# Nanobody design against a bacterial lipocalin-like domain-containing protein

Target sequence: MDPLLQHWIHSHEEDTDTEMVFRPASFNFPPARGRKGFELSPDGALIDYGIGPADRRQQTSGKWKRTGDDLTLDAGARRVLKIVSVSNDRLVAKK

Starting nanobody, numbered sequentially like the target: QVQLQESGGGLVQAGGSLRLSCAASGNNFSDNPYGWYRQAPGKEREFVAAIGLLGNINYADSVKGRFTISRDNAKNTVYLQMNSLKPEDTAVYYCASDLGEYWGQGTQVTVSS

Here is the predicted structure of the unmutated complex.
């Protein structure tokens, strides 16, 4: 199974100046409020988990695809994450 | 805001089964991922299971093959089916939304030998 097909949560504590780290929903995150993330399915469906008005969690449906190392996430606003590495428990991307 | 209420806990013998329910009220149930966590006396709260909006499911290694998380969007309810229970599963079980942003009050599960 493609390790990308998960619910990924931004583990901002693990970020560097140039890289973002994501962990699966099973990761024991430190206590925190409203983490951002995204969920990918095999049929190309995407849920983007963001923070909306009044500091409320907000999700947006969209589409995703991978071309080489480029992970395209299109949920209203389109962004491309350049994948550095992906495993069952860790996704690292450059901006 | 989401309000969460767990139910279905109790005393059960080892090898038995129990089904926990988490009723969600307030803002859109179907817009949130949900999970179950547990805390035994004197121990840190630990992850048990999570379910996303697209059906992605994660389990802690200690419960894989024995527990099943599910959700029913029509009933605004998340379930945890717990089979082959062990005394080590004794804990207060918490339903959580948004990866732990909103928590229920918890329901006690006690597994006797």
């Amino acid at each position: 199974m493609d390790p990308l097909l998960q619910h990924w949560i931004h583990s901002h504590e693990e970020d560097t100046d140039t890289e973002m780290v994501f962990r699966p929903a099973s990761f024991n995150f430190p206590p925190a409020r409203g983490r951002k993330g995204f969920e990918l399915s095999p049929d190309g469906a995407l849920i983007d988990y963001g923070i909306g008005p009044a500091d409320r969690r907000q999700q947006t449906s969209g589409k995703w695809k991978r071309t080489g190392d480029d992970l395209t996430l299109d949920a209203g606003a389109r962004r491309v994450l350049k994948i550095v590495s992906v495993s069952n428990d860790r996704l690292v991307a450059k901006k | 805001q989401v309000q969460l209420q767990e139910s279905g806990g109790g005393l059960v013998q080892a090898g038995g089964s129990l089904r926990l329910s988490c009723a969600a009220s307030g803002n859109n149930f179907s817009d949130n991922p949900y999970g179950w966590y547990r805390q035994a006396p004197g121990k840190e709260r630990e992850f048990v299971a999570a379910i996303g909006l697209l059906g992605n499911i994660n389990y802690a290694d200690s419960v894989k093959g024995r527990f099943t998380i599910s959700r029913d969007n029509a009933k605004n309810t998340v379930y945890l089916q717990m089979n082959s229970l062990k005394p080590e599963d004794t804990a207060v079980y918490y339903c959580a939304s948004d990866l732990g942003e909103y928590w229920g009050q918890g329901t006690q599960v006690t597994v006797s030998s």

All structures and outcomes here are model predictions, and experiments might show different effects on binding.

## 1. Positions 56 and 102

The first candidate combines p.Asn56Leu and p.Tyr102Phe. In the nanobody's CDR2, Asn56 touches target Gln6 and hydrogen-bonds to target Glu39 and the Leu40 backbone; Tyr102, in CDR3, has no stable contact.

The candidate ranks worse than the starting design, which remains the incumbent. Leu56 still touches Gln6 and Glu39, but its hydrogen bonds are gone, as is the one from neighbouring Gly55. Losing the amide probably loosens the loop, although neither change is isolated.

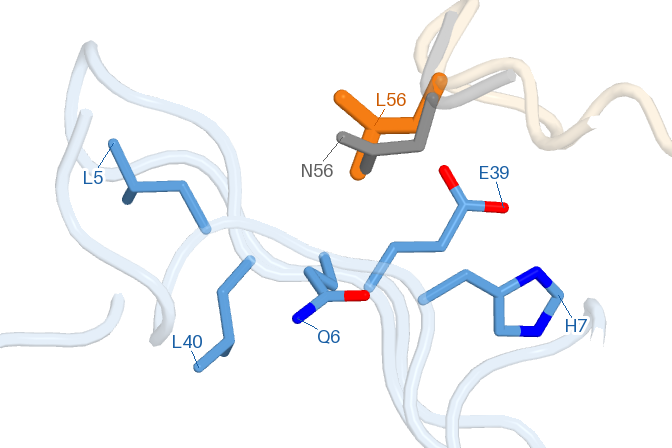
Position 56 in p.Asn56Leu, with the old side chain gray, the new one orange, and target residues including Gln6, Glu39 and Leu40 blue. These views use one predicted model apiece and draw its polar contacts as dashes; the discussion ignores those that don't recur across predictions.

## 2. Positions 99 and 102

Here p.Tyr102Phe accompanies p.Leu99Tyr, which replaces a CDR3 leucine resting against target Ile9.

The pair comes out ahead in the prediction and becomes the incumbent. Tyr99 keeps Ile9, reaches target Arg35 and hydrogen-bonds to target His7, while Phe102 stays clear of the interface. A broad ring with a polar tip plausibly suits this mixed surface, but the gain belongs to the pair.

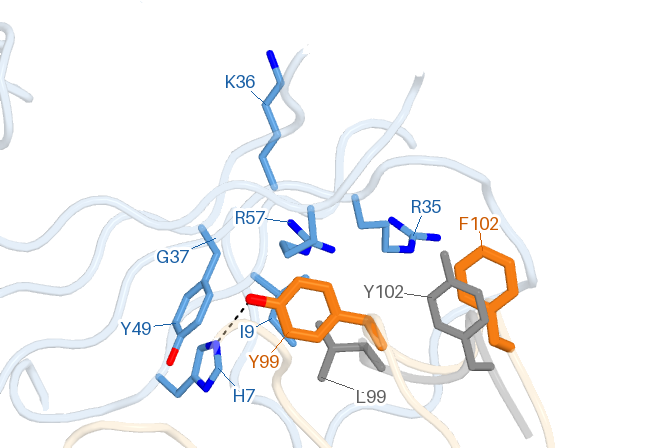
Changes p.Leu99Tyr and p.Tyr102Phe, with target His7, Ile9 and Arg35.

## 3. Positions 56 and 101

Next, p.Asn56Leu is joined by p.Glu101Trp. In the incumbent's CDR3, Glu101 forms a salt bridge with target Arg33 and a hydrogen bond to the target's Gly34 backbone.

This is a much poorer predicted binder. Trp101 spreads across target Arg33, Gly34, Ile51 and Asp55 to Arg57, yet both substituted positions lose their polar bonds. The added packing apparently cannot replace them.

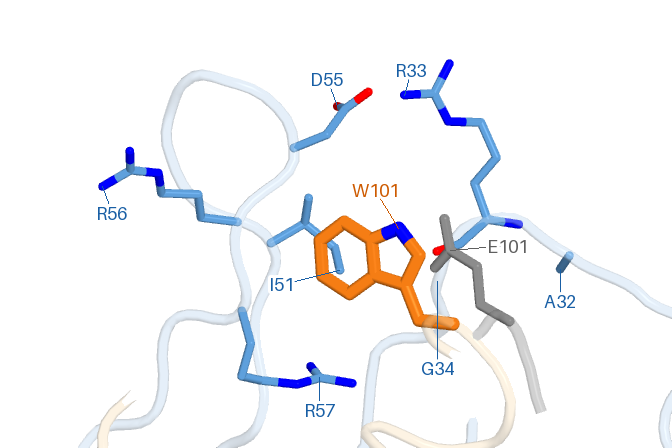
Change p.Glu101Trp, with target Arg33, Gly34, Ile51 and Arg57.

## 4. Position 101

Alone, p.Glu101Trp tests the glutamate that pairs with target Arg33.

The candidate ranks far worse, and no reliable binding arrangement emerges. This change is therefore damaging even with Asn56 intact, perhaps because a bulky, neutral indole displaces a carboxylate from an arginine-rich surface.

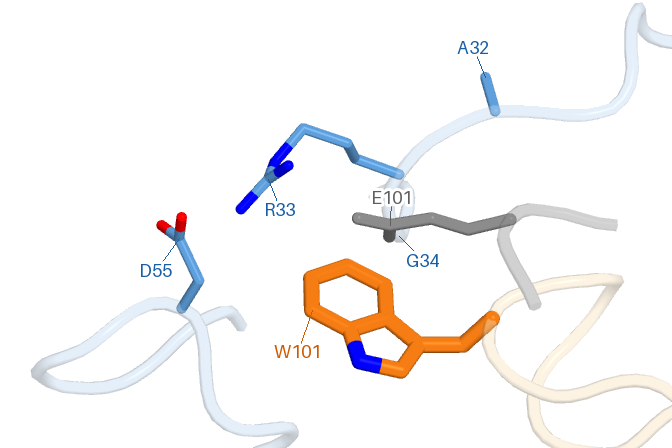
Change p.Glu101Trp, with target Ala32, Arg33, Gly34 and Asp55.

## 5. Positions 28 and 99

This candidate carries p.Asn28Ala, at a CDR1 position with no lasting contact, and p.Tyr99Lys, which removes the ring lying against target His7, Ile9 and Arg35.

It comes out behind in the prediction. Lys99 retains only Ile9, and Ala28 makes no stable contact. Lysine lacks the ring's flat surface and brings positive charge near Arg35, a likely cause, though the CDR1 change may contribute.

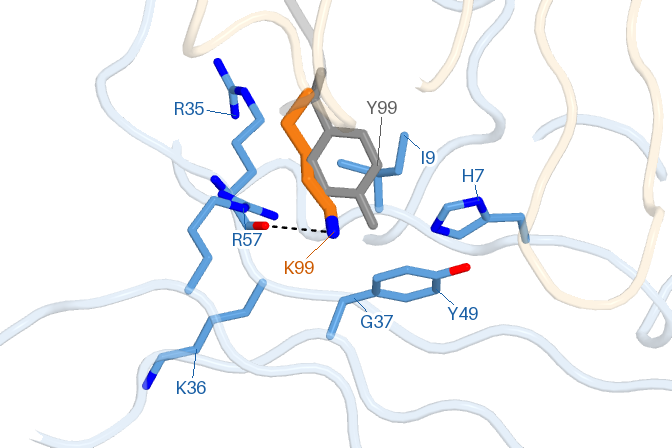
Change p.Tyr99Lys, with target His7, Ile9 and Arg35.

## 6. Positions 53 and 101

Now p.Leu53Val is paired with p.Glu101Trp, again removing the partner of target Arg33. In CDR2, Leu53 lies against target Ile47, Tyr49 and Gln59, and its backbone hydrogen-bonds to target Glu39 and Tyr49.

The combination ranks far worse and cannot be placed with confidence. Since Trp101 alone does the same, little is learned about valine.

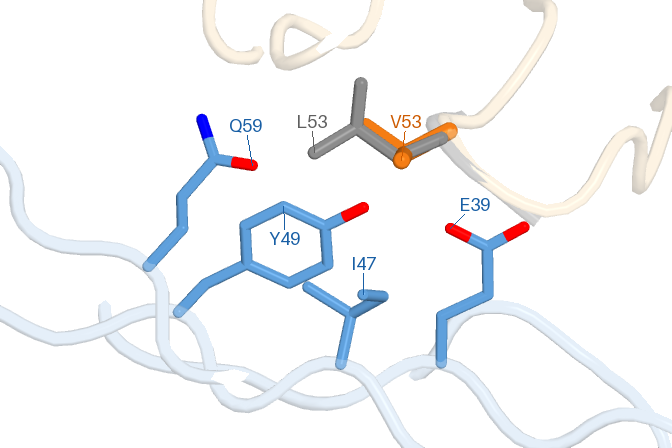
Change p.Leu53Val, with target Glu39, Ile47, Tyr49 and Gln59.

## 7. Positions 33 and 54

The changes are p.Pro33Ser and p.Leu54Lys. Pro33, in CDR1, touches target His7 and Tyr49; Leu54, in CDR2, covers target Glu39, Ser41, Ala45, Leu46 and Ile47.

A much poorer predicted binder results, with no dependable model of the complex. Both changes put polar groups where hydrocarbon meets the target, so either could be responsible.

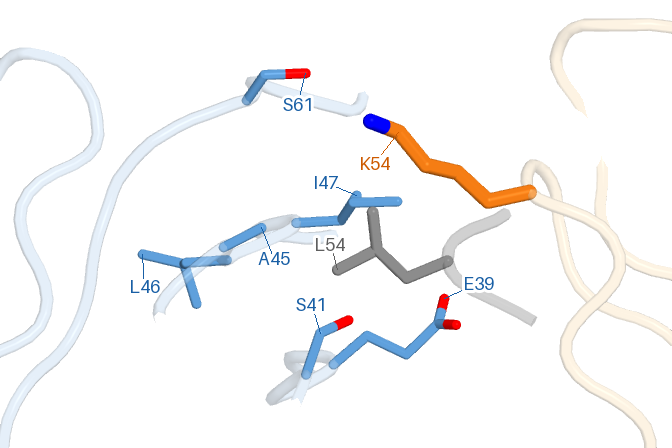
Change p.Leu54Lys, with target Glu39, Ala45, Leu46 and Ile47.

## 8. Positions 32 and 53

In this candidate, p.Asn32Gln lengthens a CDR1 residue that grazes target Arg57, and p.Leu53Ile reshapes the side chain against target Ile47, Tyr49 and Gln59.

Together they come out far behind in the prediction, leaving the binding mode uncertain. Isoleucine branches closer to the backbone and may fit poorly, but its effect cannot be separated from glutamine's.

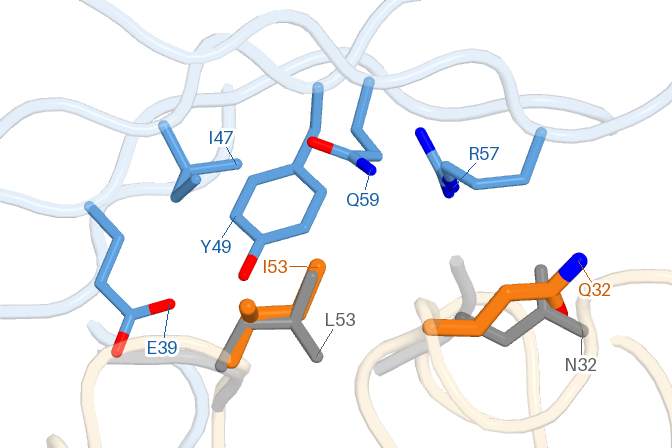
Changes p.Leu53Ile and p.Asn32Gln, with target Ile47, Tyr49, Arg57 and Gln59.

## 9. Position 33

The single change p.Pro33Ala removes the ring that touches target His7 and Tyr49.

The candidate is a better predicted binder and is carried forward. Ala33 keeps only Tyr49, and the nanobody's Asp31 loses its hydrogen bond to target Gln59. In CDR3, however, Tyr99 gains target Lys36 and Glu101 forms a salt bridge with target Arg57. A smaller, less constrained nonpolar residue may let the loops settle differently.

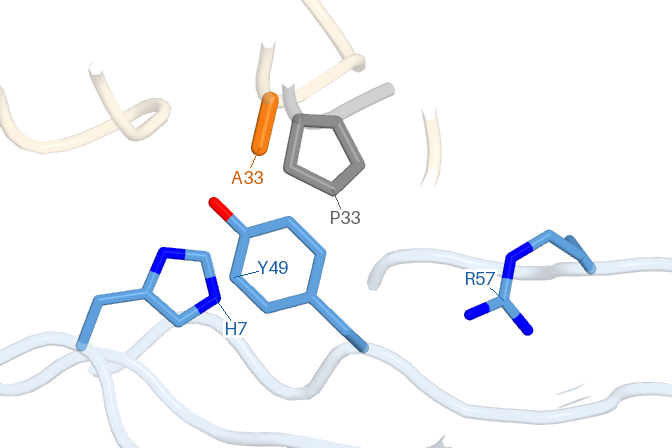
Change p.Pro33Ala, with target His7, Tyr49 and Arg57.

## 10. Position 54

With p.Leu54Tyr, an aromatic ring replaces the leucine lying over target Ala45, Leu46 and Ile47.

The design ranks far worse and has no trustworthy placement. Considered with the Lys54 candidate, this suggests that the patch prefers a compact, nonpolar side chain.

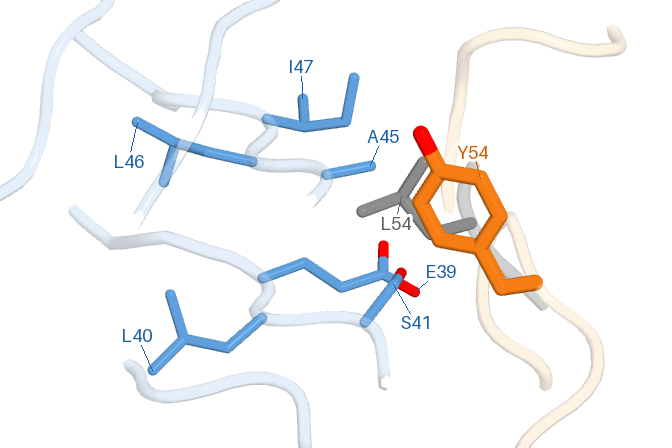
Change p.Leu54Tyr, with target Glu39, Ala45, Leu46 and Ile47.

## 11. Position 52

The change p.Gly52Phe adds a large side chain to CDR2, where glycine only brushes target His7, Glu39 and Tyr49.

It comes out far behind in the prediction, without a well-defined complex. Glycine may be valuable for its smallness, allowing the adjoining backbone to approach Glu39.

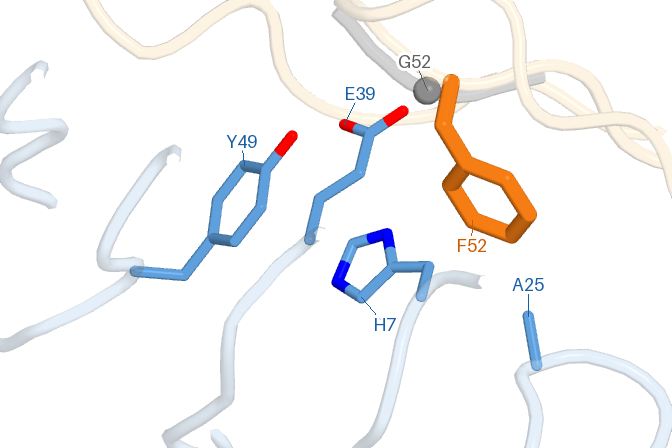
Change p.Gly52Phe, with target His7, Glu39 and Tyr49.

## 12. Positions 31 and 52

Here p.Gly52Phe, at that lightly contacting glycine, is combined with p.Asp31Asn in CDR1, where aspartate now only skims target Gln59.

This candidate also ranks far worse. Phe52 touches target His7 and Ala25, and Asn31 makes a backbone hydrogen bond with Gln59. These contacts do not explain the decline, but the previous candidate implicates phenylalanine.

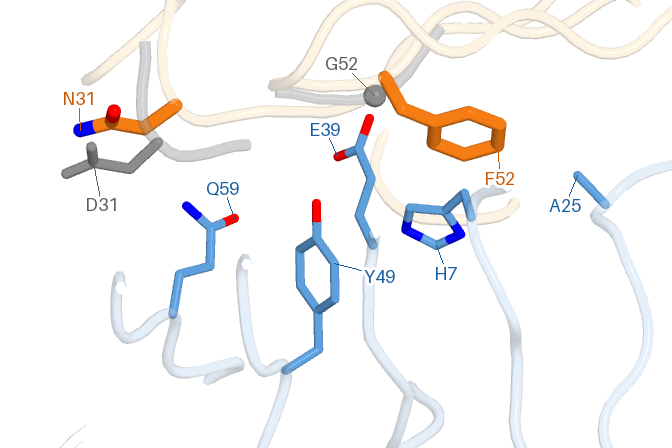
Changes p.Gly52Phe and p.Asp31Asn, with target His7, Ala25 and Gln59.

## 13. Position 101

In the Ala33 incumbent, p.Glu101Trp removes a salt bridge to target Arg57.

The result is a much poorer predicted binder whose position on the target is unresolved. Whether glutamate pairs with Arg33 or Arg57, its charge appears more useful than aromatic bulk.

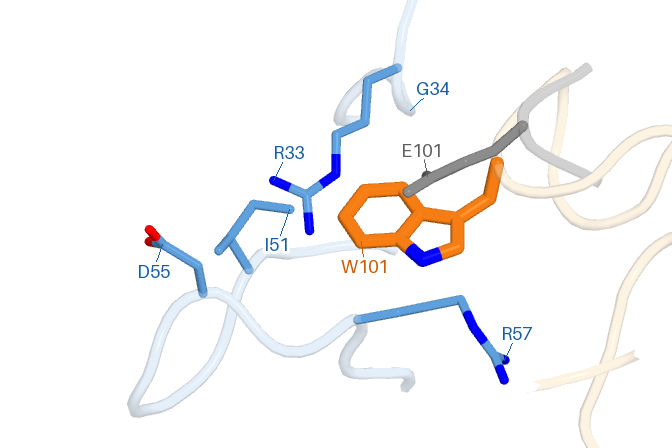
Change p.Glu101Trp, with target Arg33, Gly34 and Arg57.

## 14. Positions 32 and 56

This candidate unites p.Asn32Tyr, at a residue now marginally touching target Gln59, with p.Asn56Leu, which removes the amide beside target Glu39 and Leu40.

It ranks far worse, and no convincing complex is modelled. Every Leu56 candidate has fallen behind, consistent with a need for hydrogen bonding there, although each carries a second change.

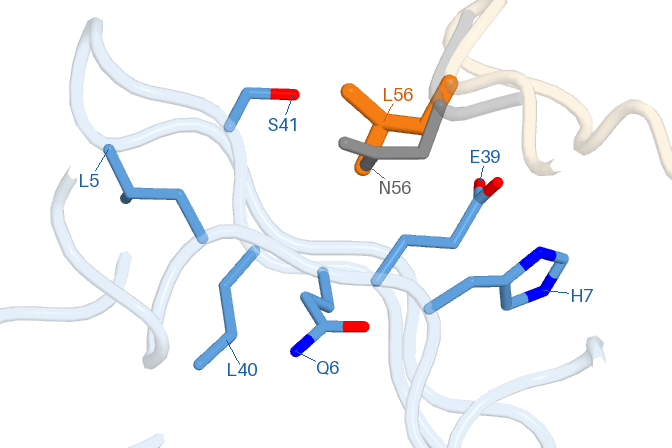
Change p.Asn56Leu, with target Gln6, Glu39 and Leu40.

## 15. Position 33

The change p.Ala33Asp substitutes a carboxylate for the methyl group against target Tyr49.

The candidate comes out far behind in the prediction and cannot be reliably positioned. Proline and alanine both fit here, so the likely difficulty is burying a charge beside an aromatic ring and near target Glu39.

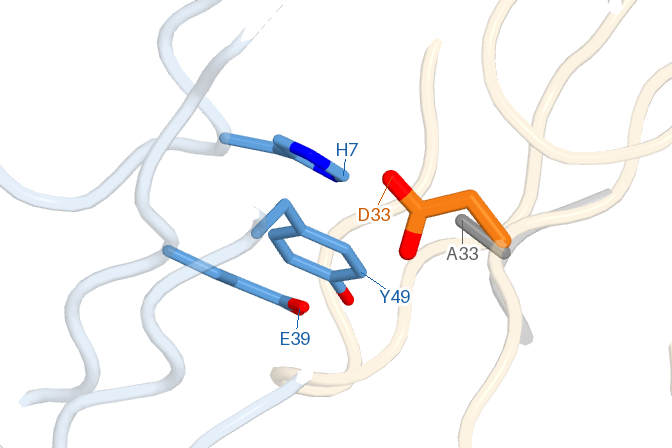
Change p.Ala33Asp laid onto the incumbent's pose, with target His7, Glu39 and Tyr49.

## 16. Position 53

By itself, p.Leu53Val shortens the side chain that spans target Ile47, Tyr49 and Gln59.

This is a much poorer predicted binder. Val53 preserves the backbone hydrogen bonds but no longer reaches Gln59, and the nanobody's Tyr99 loses target Lys36 and Gly37. Valine and the earlier isoleucine both branch next to the backbone, suggesting that leucine's shape matters as well as its hydrophobicity.

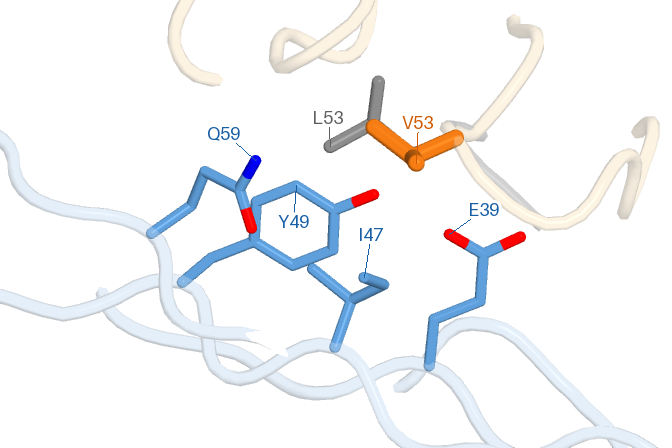
Change p.Leu53Val, with target Ile47, Tyr49 and Gln59.

## 17. Position 31

Taken alone, p.Asp31Asn neutralises the aspartate that lightly touches target Gln59.

The candidate ranks better and becomes the incumbent. Asn31 sits more firmly against Gln59, perhaps because a neutral amide is easier to shield from water than a carboxylate. This gain further points to Phe52 as the liability in candidate 12.

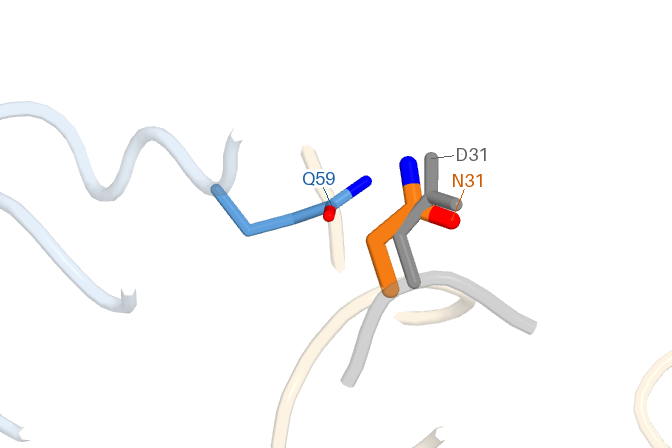
Change p.Asp31Asn, with target Gln59.

## 18. Positions 98 and 99

Both p.Asp98Gly and p.Tyr99Arg lie in CDR3. Asp98 holds target Arg57 through a salt bridge and a backbone hydrogen bond. Tyr99 hydrogen-bonds to target His7 and also covers target Ile9, Arg35, Lys36, Gly37 and Tyr49.

The pair comes out far behind in the prediction, with no credible binding arrangement. Removing an acid and adding a base probably both disfavour this positively charged surface, though their shares are unknown.

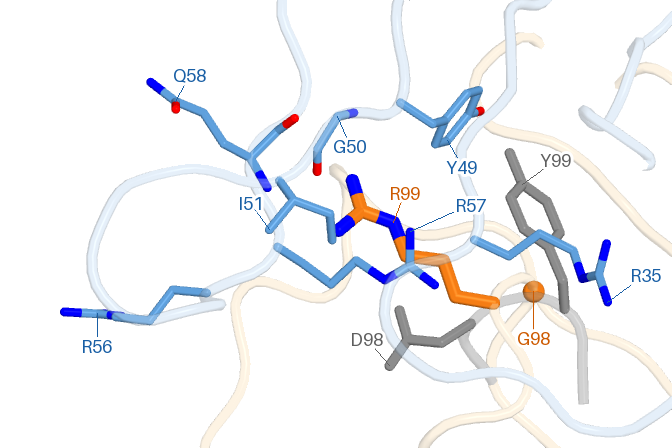
Changes p.Asp98Gly and p.Tyr99Arg laid onto the incumbent's pose, with target Arg35, Tyr49 and Arg57.

## 19. Position 98

The change p.Asp98Glu keeps the charge that pairs with target Arg57 but extends it by a methylene group.

The candidate ranks worse. Glu98 still touches Arg57, yet both the salt bridge and the backbone hydrogen bond disappear. The pairing seems to depend on side-chain length as well as charge.

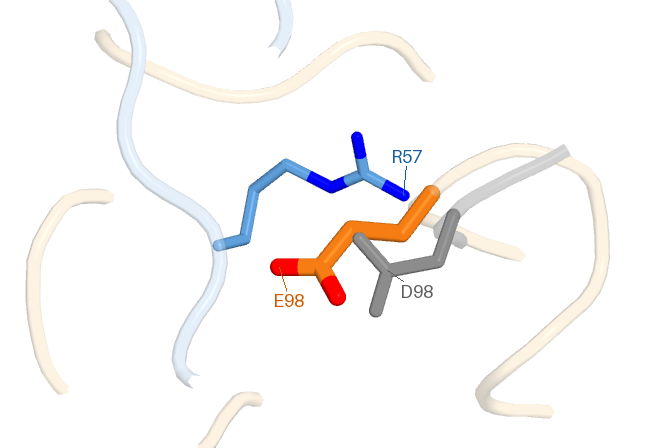
Change p.Asp98Glu, with target Arg57.

## The resulting design and the target's preferences

The best design overall is candidate 17, carrying p.Asp31Asn, p.Pro33Ala, p.Leu99Tyr and p.Tyr102Phe. It ranks far better than the starting nanobody, and its interface is predicted with confidence.

Final sequence: QVQLQESGGGLVQAGGSLRLSCAASGNNFSNNAYGWYRQAPGKEREFVAAIGLLGNINYADSVKGRFTISRDNAKNTVYLQMNSLKPEDTAVYYCASDYGEFWGQGTQVTVSS

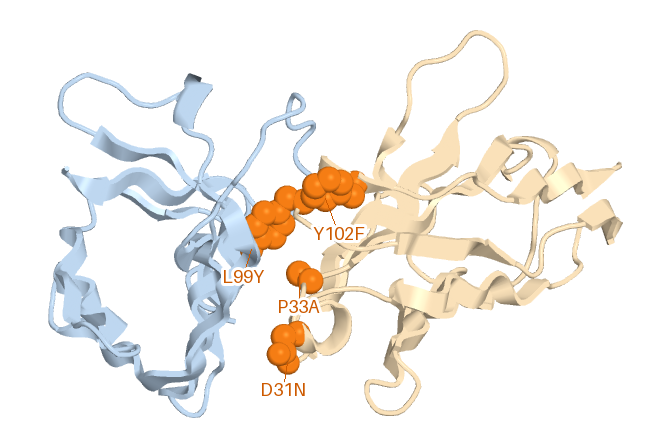
The final complex, with the target pale blue, the nanobody pale orange and side chains that differ from the start as orange spheres.

The predictions favour keeping CDR2 intact, with its backbone bonded to target Glu39. That means glycine at 52, leucines at 53 and 54 against the strand surface around target Ile47, and probably asparagine at 56 for its hydrogen bonds. In CDR1, they favour a neutral amide at 31 beside target Gln59 and a small nonpolar residue at 33 against target Tyr49.

In CDR3, the predictions favour Asp98 and Glu101 facing the target's arginines, with Tyr99 spanning target His7, Ile9 and the Arg35 loop. Phe102 has no demonstrated role. They disfavour aromatic bulk at 52, 54 and 101, valine at 53, an acid at 33 and a longer acid at 98. On evidence from paired changes only, positive charge at 54 or 99 and larger residues at 32 also appear best avoided.